Designing a minibinder against Deinococcus NrdI

A phenylalanine on a loop is the most distinctive residue of this site on NrdI, the class Ib ribonucleoside-diphosphate reductase assembly flavoprotein from Deinococcus. It shares the site with a tryptophan, a lysine and stretches rich in glycine, serine and threonine. All structures and binding outcomes described here are computed, and none has been measured.

Target sequence: MHLIVDSLTGNVRRFAQAVAQAAGGLTMQGVQEARPQEPYLLLTYTFGQGQVPASTQAFLRRHRSGLCGVVSSGSYHWGANFARAGALIAADYQVPLVAQINKSGTAADREQVLTWLRAAAAPLPQPQRTPTWTPGLN

Starting binder, 83 residues: SEVRELFFRNPPEFERAAIRLAEREAEIEEEERRIRDPREAEERRGRLFREEARRRAREGGLSDSEENVRRIVELFRLALDSA

That phenylalanine is target F47, and the starting binder surrounds it with F7 from helix 1, F14, E15 and A18 from helix 2, and A79 from helix 4. Binder R4 and F8 lie against target W78. The binder's tail, L80 to A83, uses its backbone to hydrogen-bond with target T9, N11, S73 and L8. Every swap is in the binder, and each mutant is made from and compared with the current lead, initially the starting design.

With R4I/S82Y, predicted affinity falls sharply. Binder R4, in helix 1, rests on target W78, while S82, at the end of helix 4, sits against target G74 and S75. The mutant cannot be placed reliably, so its contacts are unknown. A tyrosine may be too large for the serine's space, though the two swaps are not separated.

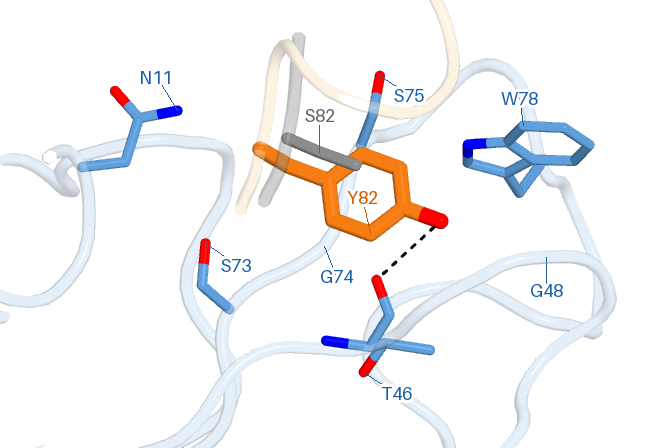
Binder S82Y near target S73, G74, S75 and W78, with the old side chain gray, the new one orange and target residues blue, as in all the close-ups. Each close-up shows one of several predicted models, with close polar atoms joined by dashes; the description keeps to bonds found in a majority of the models.

R4G/F7L/F8V/I19A is predicted to diminish binding. It shrinks the helix 1 side chains that cover target F47, Q49 and W78, along with a helix 2 residue that grazes target L8. No dependable pose emerges. Lost packing is a plausible cause, and glycine may also loosen the helix.

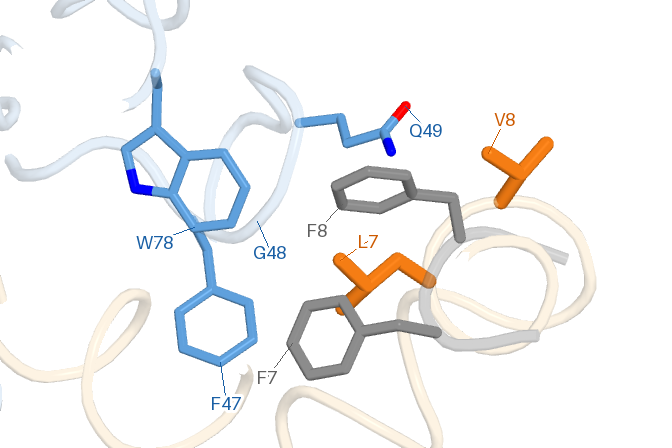
Binder F7L and F8V with target F47, G48, Q49 and W78.

Predicted affinity rises with F8R/E66P, which becomes the current lead. Binder F8 lies against target Q49 and W78, whereas the arginine only brushes Q49. Position 66, in helix 4, has no lasting target contact in either form, and binder L80 gains packing against target L8. An aromatic ring at binder position 8 thus seems dispensable, but the contacts do not clearly explain the gain.

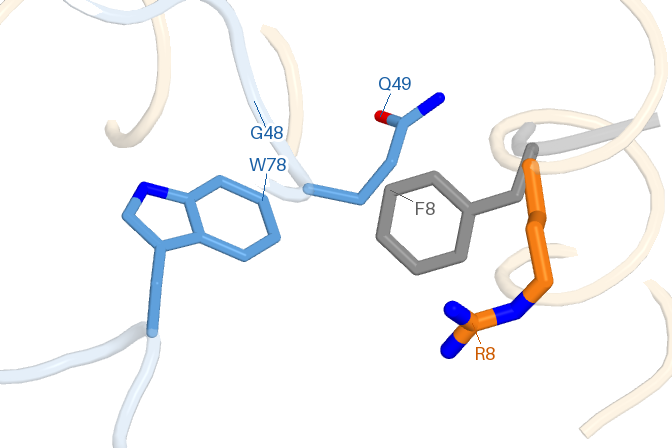
Binder F8R beside target G48, Q49 and W78.

P11T/R36G/D81E/S82A is predicted to boost binding, and all four swaps carry forward. In helix 2, binder T11 keeps the proline's contact with target Q51 and adds F47. Binder E81 retains the salt bridge to target K103 and gains a hydrogen bond to S75, plausibly through its longer reach. Binder A82 keeps the backbone bond to target S73, which needs no serine hydroxyl, and binder A83 gains a backbone bond to target S7. Loop position 36 stays off the target. Any of these changes could contribute.

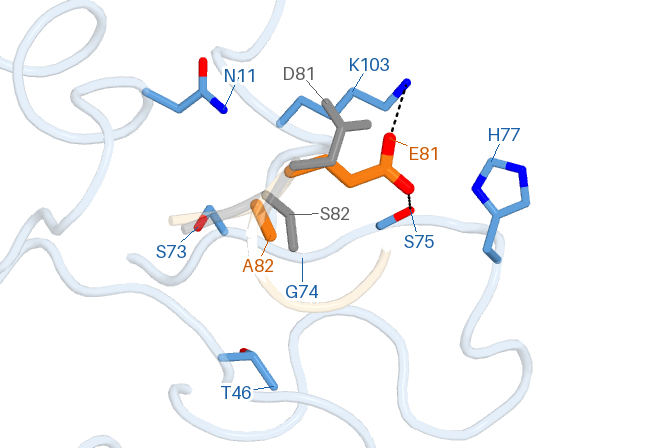
Binder S82A and D81E among target N11, S73, G74, S75 and K103.

For E15N/L75N/E81A/A82L, predicted affinity falls steeply. In the current lead, binder E15 touches target F47 and bonds to the backbone of A54, and binder L75 leans on target W78. The mutant has no trustworthy pose. Alanine at 81 cannot form the salt bridge, and leucine at 82 may crowd the target strand at S73 and G74, so there are several possible causes.

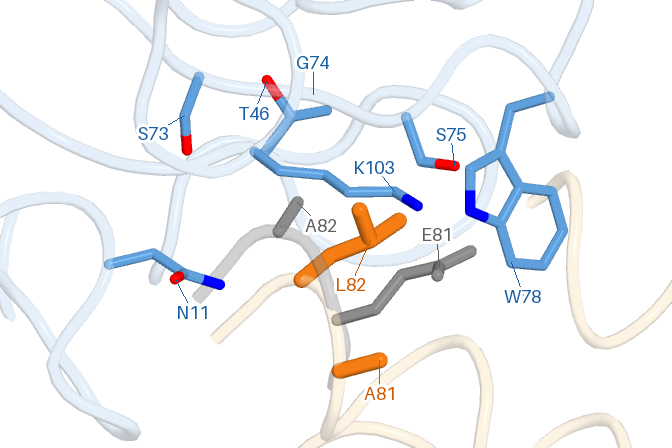
Binder A82L and E81A, laid onto the earlier design's pose, with target N11, S73, G74, S75 and K103.

I72L/A79I raises predicted affinity and becomes the current lead. Both positions are in helix 4, but only 79 holds a steady target contact. Alanine there reaches target F47, while isoleucine spans both F47 and W78. Binder F14 and A18 lose their packing against F47, so a larger hydrophobic group joining the two rings may more than repay that loss.

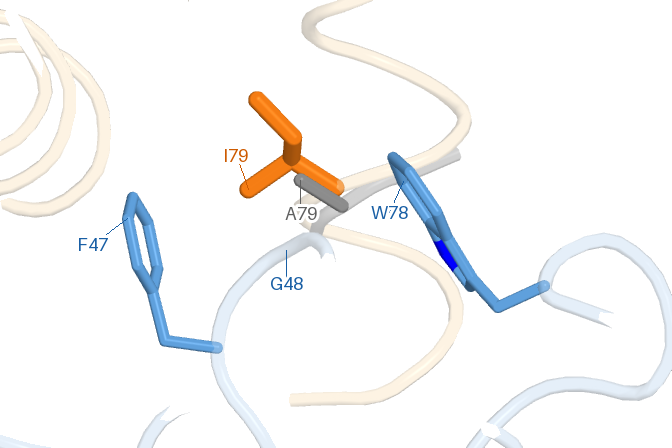
Binder A79I with target F47, G48 and W78.

E15D/A18M/E81W/A83V is predicted to diminish binding greatly. In the current lead, the terminal binder residue A83 nestles against target L8 and Y45 and bonds backbone to backbone with L8 and T9. Binder E81 by now hydrogen-bonds to target H77 as well as S75. The mutant's placement is uncertain. Extra bulk may dislodge the tail, although the shorter acid at 15 and the larger residue at 18 could also disturb helix 2 near target F47.

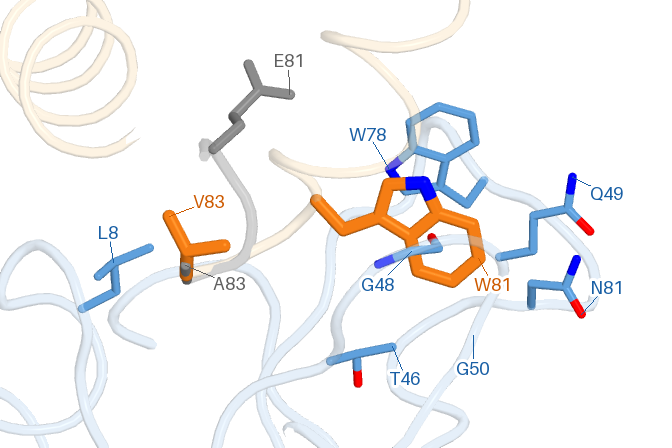
Binder A83V and E81W, shown with target L8, T46, G48, Q49 and W78.

L80F/E81D leaves predicted affinity about level, and the current lead stays. Binder F80 keeps the leucine's packing and backbone bond with target T9 and adds contact with L8. Binder D81 still touches target K103 and bonds through its backbone to N11, but loses the salt bridge and the bonds to S75 and H77. Either the gain offsets the loss, or neither matters much.

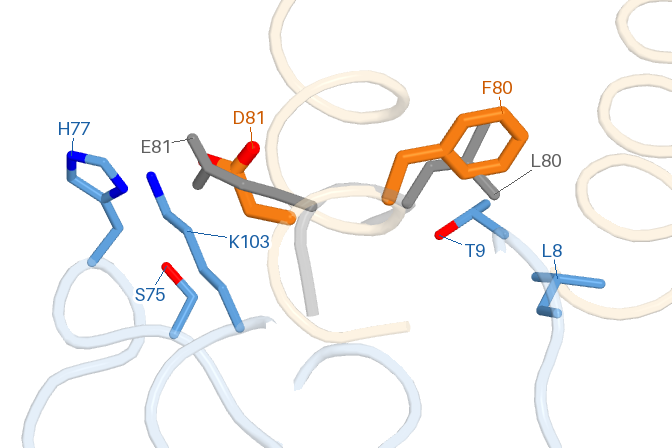
Binder E81D and L80F with target L8, T9, S75, H77 and K103.

Predicted affinity falls a long way with L78D/I79A/L80F/A83I. Binder L78, in helix 4, normally lies on target H77 and makes a backbone bond to W78, but this mutant finds no reliable pose. It puts a charge at that packing position, gives up the isoleucine at 79 and enlarges the terminal residue. F80 is tolerated in the preceding mutant, so the other swaps are likelier causes.

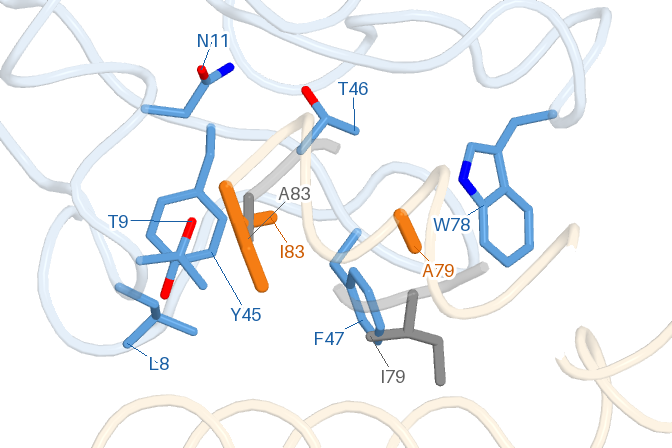
Binder A83I and I79A with target L8, T9, Y45, F47 and W78.

R4P/L78F/I79L/A82G brings a large fall in predicted affinity. Binder P4 no longer holds target W78, F78 only skims target H77 and W78, and L79 keeps target W78 but loses F47. Binder G82 retains the backbone bond to target S73 without the alanine's packing. Elsewhere, binder F7 and T11 come off target F47, and binder E15 loses its bond to target A54. The interface appears to loosen broadly, with no single swap identifiable as the cause.

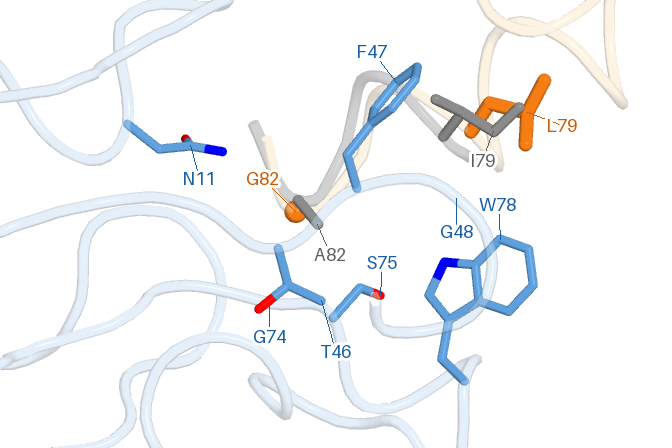
Binder A82G and I79L with target F47, G74, S75 and W78.

L78R/L80S/A83L is predicted to diminish binding severely. It replaces the binder leucines that cover target H77 and T9 with polar residues and puts a larger side chain beside target L8 and Y45. The modelled complex is too uncertain to read, but lost hydrophobic contact and crowding at the terminus are both reasonable guesses.

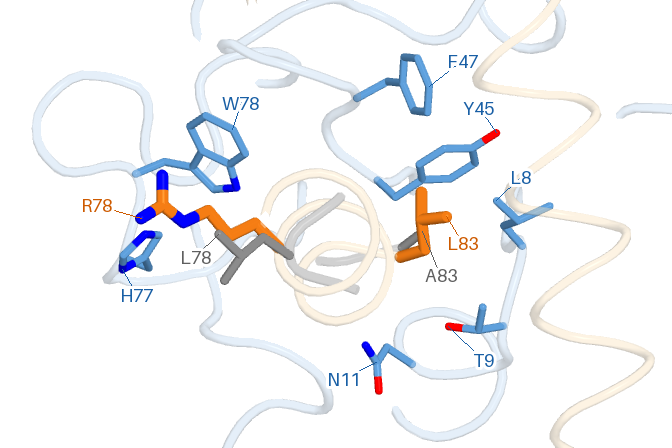
Binder A83L and L78R with target L8, Y45, H77 and W78.

With E15I/L80H, predicted affinity falls far below that of the current lead. Binder I15 still touches target F47, but its side chain cannot hydrogen-bond to the backbone of A54, and binder F7 and T11 lose their hold on F47. Binder H80 preserves the leucine's contacts with target T9. This suggests that the glutamate helps position the binder around F47, though a cost from the histidine cannot be excluded.

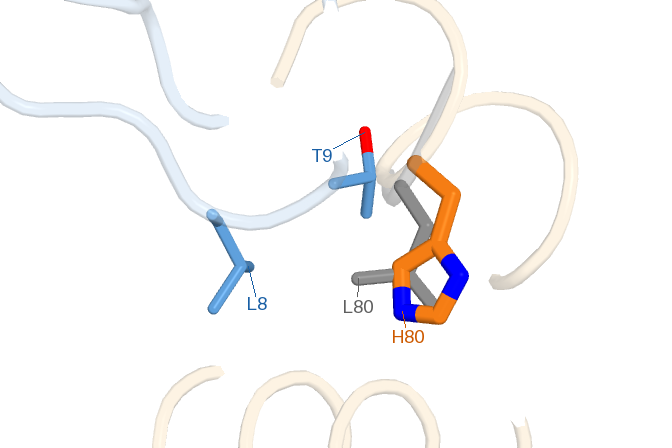
Binder L80H beside target L8 and T9.

R8I/I79T is predicted to diminish binding strongly. Binder position 8 only grazes target Q49 with either side chain. Binder T79 keeps target F47 but loses W78, and renewed packing of binder F14 on target F47 and binder L80 on target L8 does not compensate. Threonine branches like isoleucine but is shorter and polar, so it probably fills the space between the aromatic rings poorly.

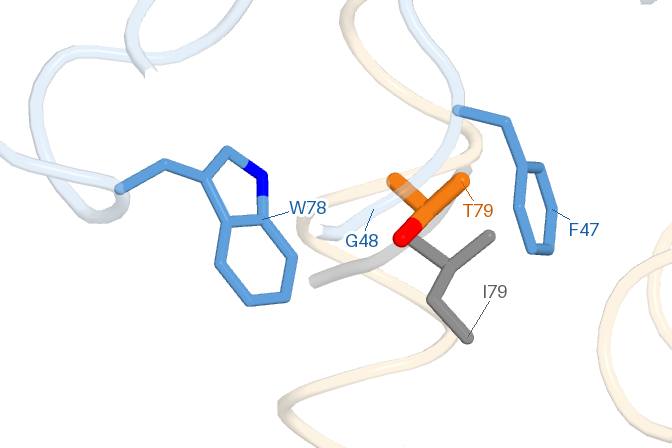
Binder I79T with target F47, G48 and W78.

Predicted affinity falls heavily for I79A/E81D/A83I. The swaps affect the binder's contacts with target F47 and W78, with K103, and with L8 and Y45, and no credible pose results. A79 and D81 both occur in designs that do settle on the target, which casts suspicion on the isoleucine at 83, perhaps compounded by reduced packing at 79.

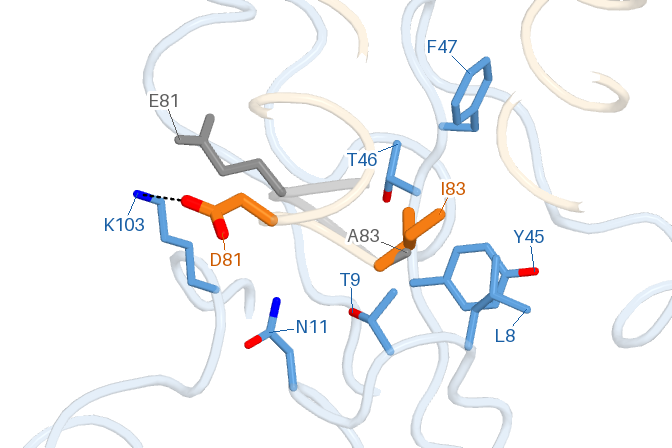
Binder A83I and E81D with target L8, T9, N11, Y45 and K103.

A22D/A82V sends predicted affinity sharply down. Binder A22, in helix 2, lies against target L8, and binder A82 against target G74 and S75. The new contacts cannot be assigned with confidence. A carboxylate is a poor partner for a leucine, and a branched valine may not fit so near the target backbone; either could account for the fall.

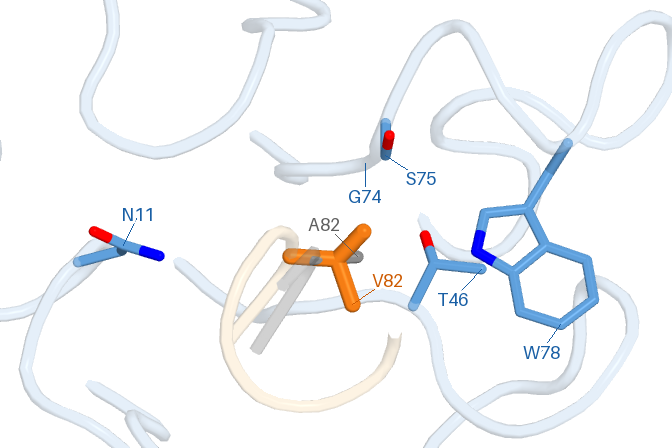
Binder A82V with target N11, T46, G74, S75 and W78.

L21I/A26R/I35R is predicted to boost binding, and its swaps are kept. All three lie in helix 2, at positions with no steady target contact beforehand. Binder R26 now reaches the backbone of target L8 and hydrogen-bonds to it, while I21 and R35 stay unengaged. The new bond is the most direct explanation, although effects of the other swaps on the helix remain possible.

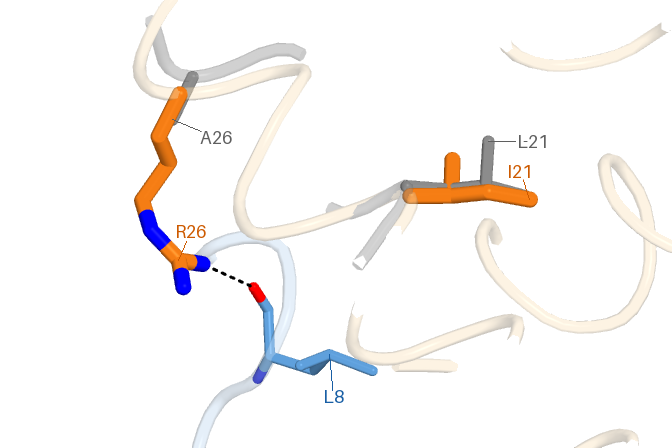
Binder A26R and L21I with target L8.

This mutant is the best design overall, with a confidently modelled interface and a predicted affinity far above that of the start. It carries F8R/P11T/L21I/A26R/I35R/R36G/E66P/I72L/A79I/D81E/S82A.

Final binder: SEVRELFRRNTPEFERAAIRIAEREREIEEEERRRGDPREAEERRGRLFREEARRRAREGGLSDSPENVRRLVELFRLILEAA

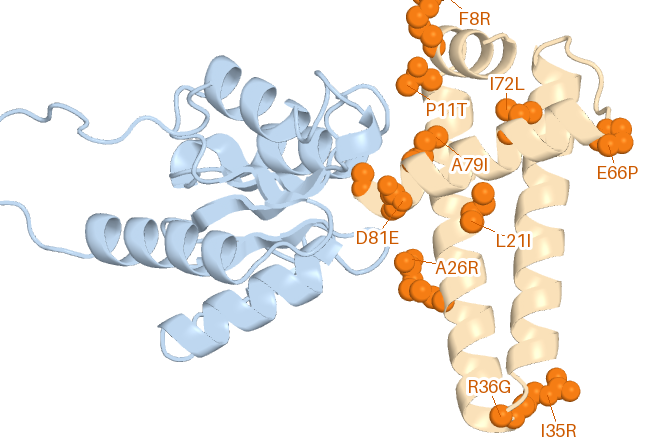
The whole final complex, with the target pale blue, the binder pale orange and side chains that differ from the start as orange spheres.

The predictions favor a binder that covers target F47 and W78 with hydrophobic contact. Isoleucine at binder position 79 reaches both rings, whereas alanine, leucine and threonine each reach just one. Binder F7 also meets both, with T11 on the F47 side and R4 and L78 on the W78 side. Glutamate is favored at binder position 15, where it combines packing on target F47 with a bond to the A54 backbone. Around target L8, the favored arrangement is nonpolar binder I19 and A22, with a long hydrogen-bond donor, arginine, at 26.

The predictions also favor a tail that lies close enough to bond through its backbone with target L8, T9, N11 and S73. Alanine suits binder positions 82 and 83, with serine also accommodated at 82. Leucine at 80 and glutamate at 81 complete the tail, and phenylalanine with aspartate does about as well as a pair. Bulkier residues at 82 or 83 are the clearest thing to avoid, since every mutant carrying one lacks a reliable pose. Glycine at 82, charged or polar residues at 22 and 78 to 80, and loss of the acid at 15 or 81 also accompany large falls in predicted affinity. Because every mutant combines swaps, each of these preferences is an inference from the pattern of results.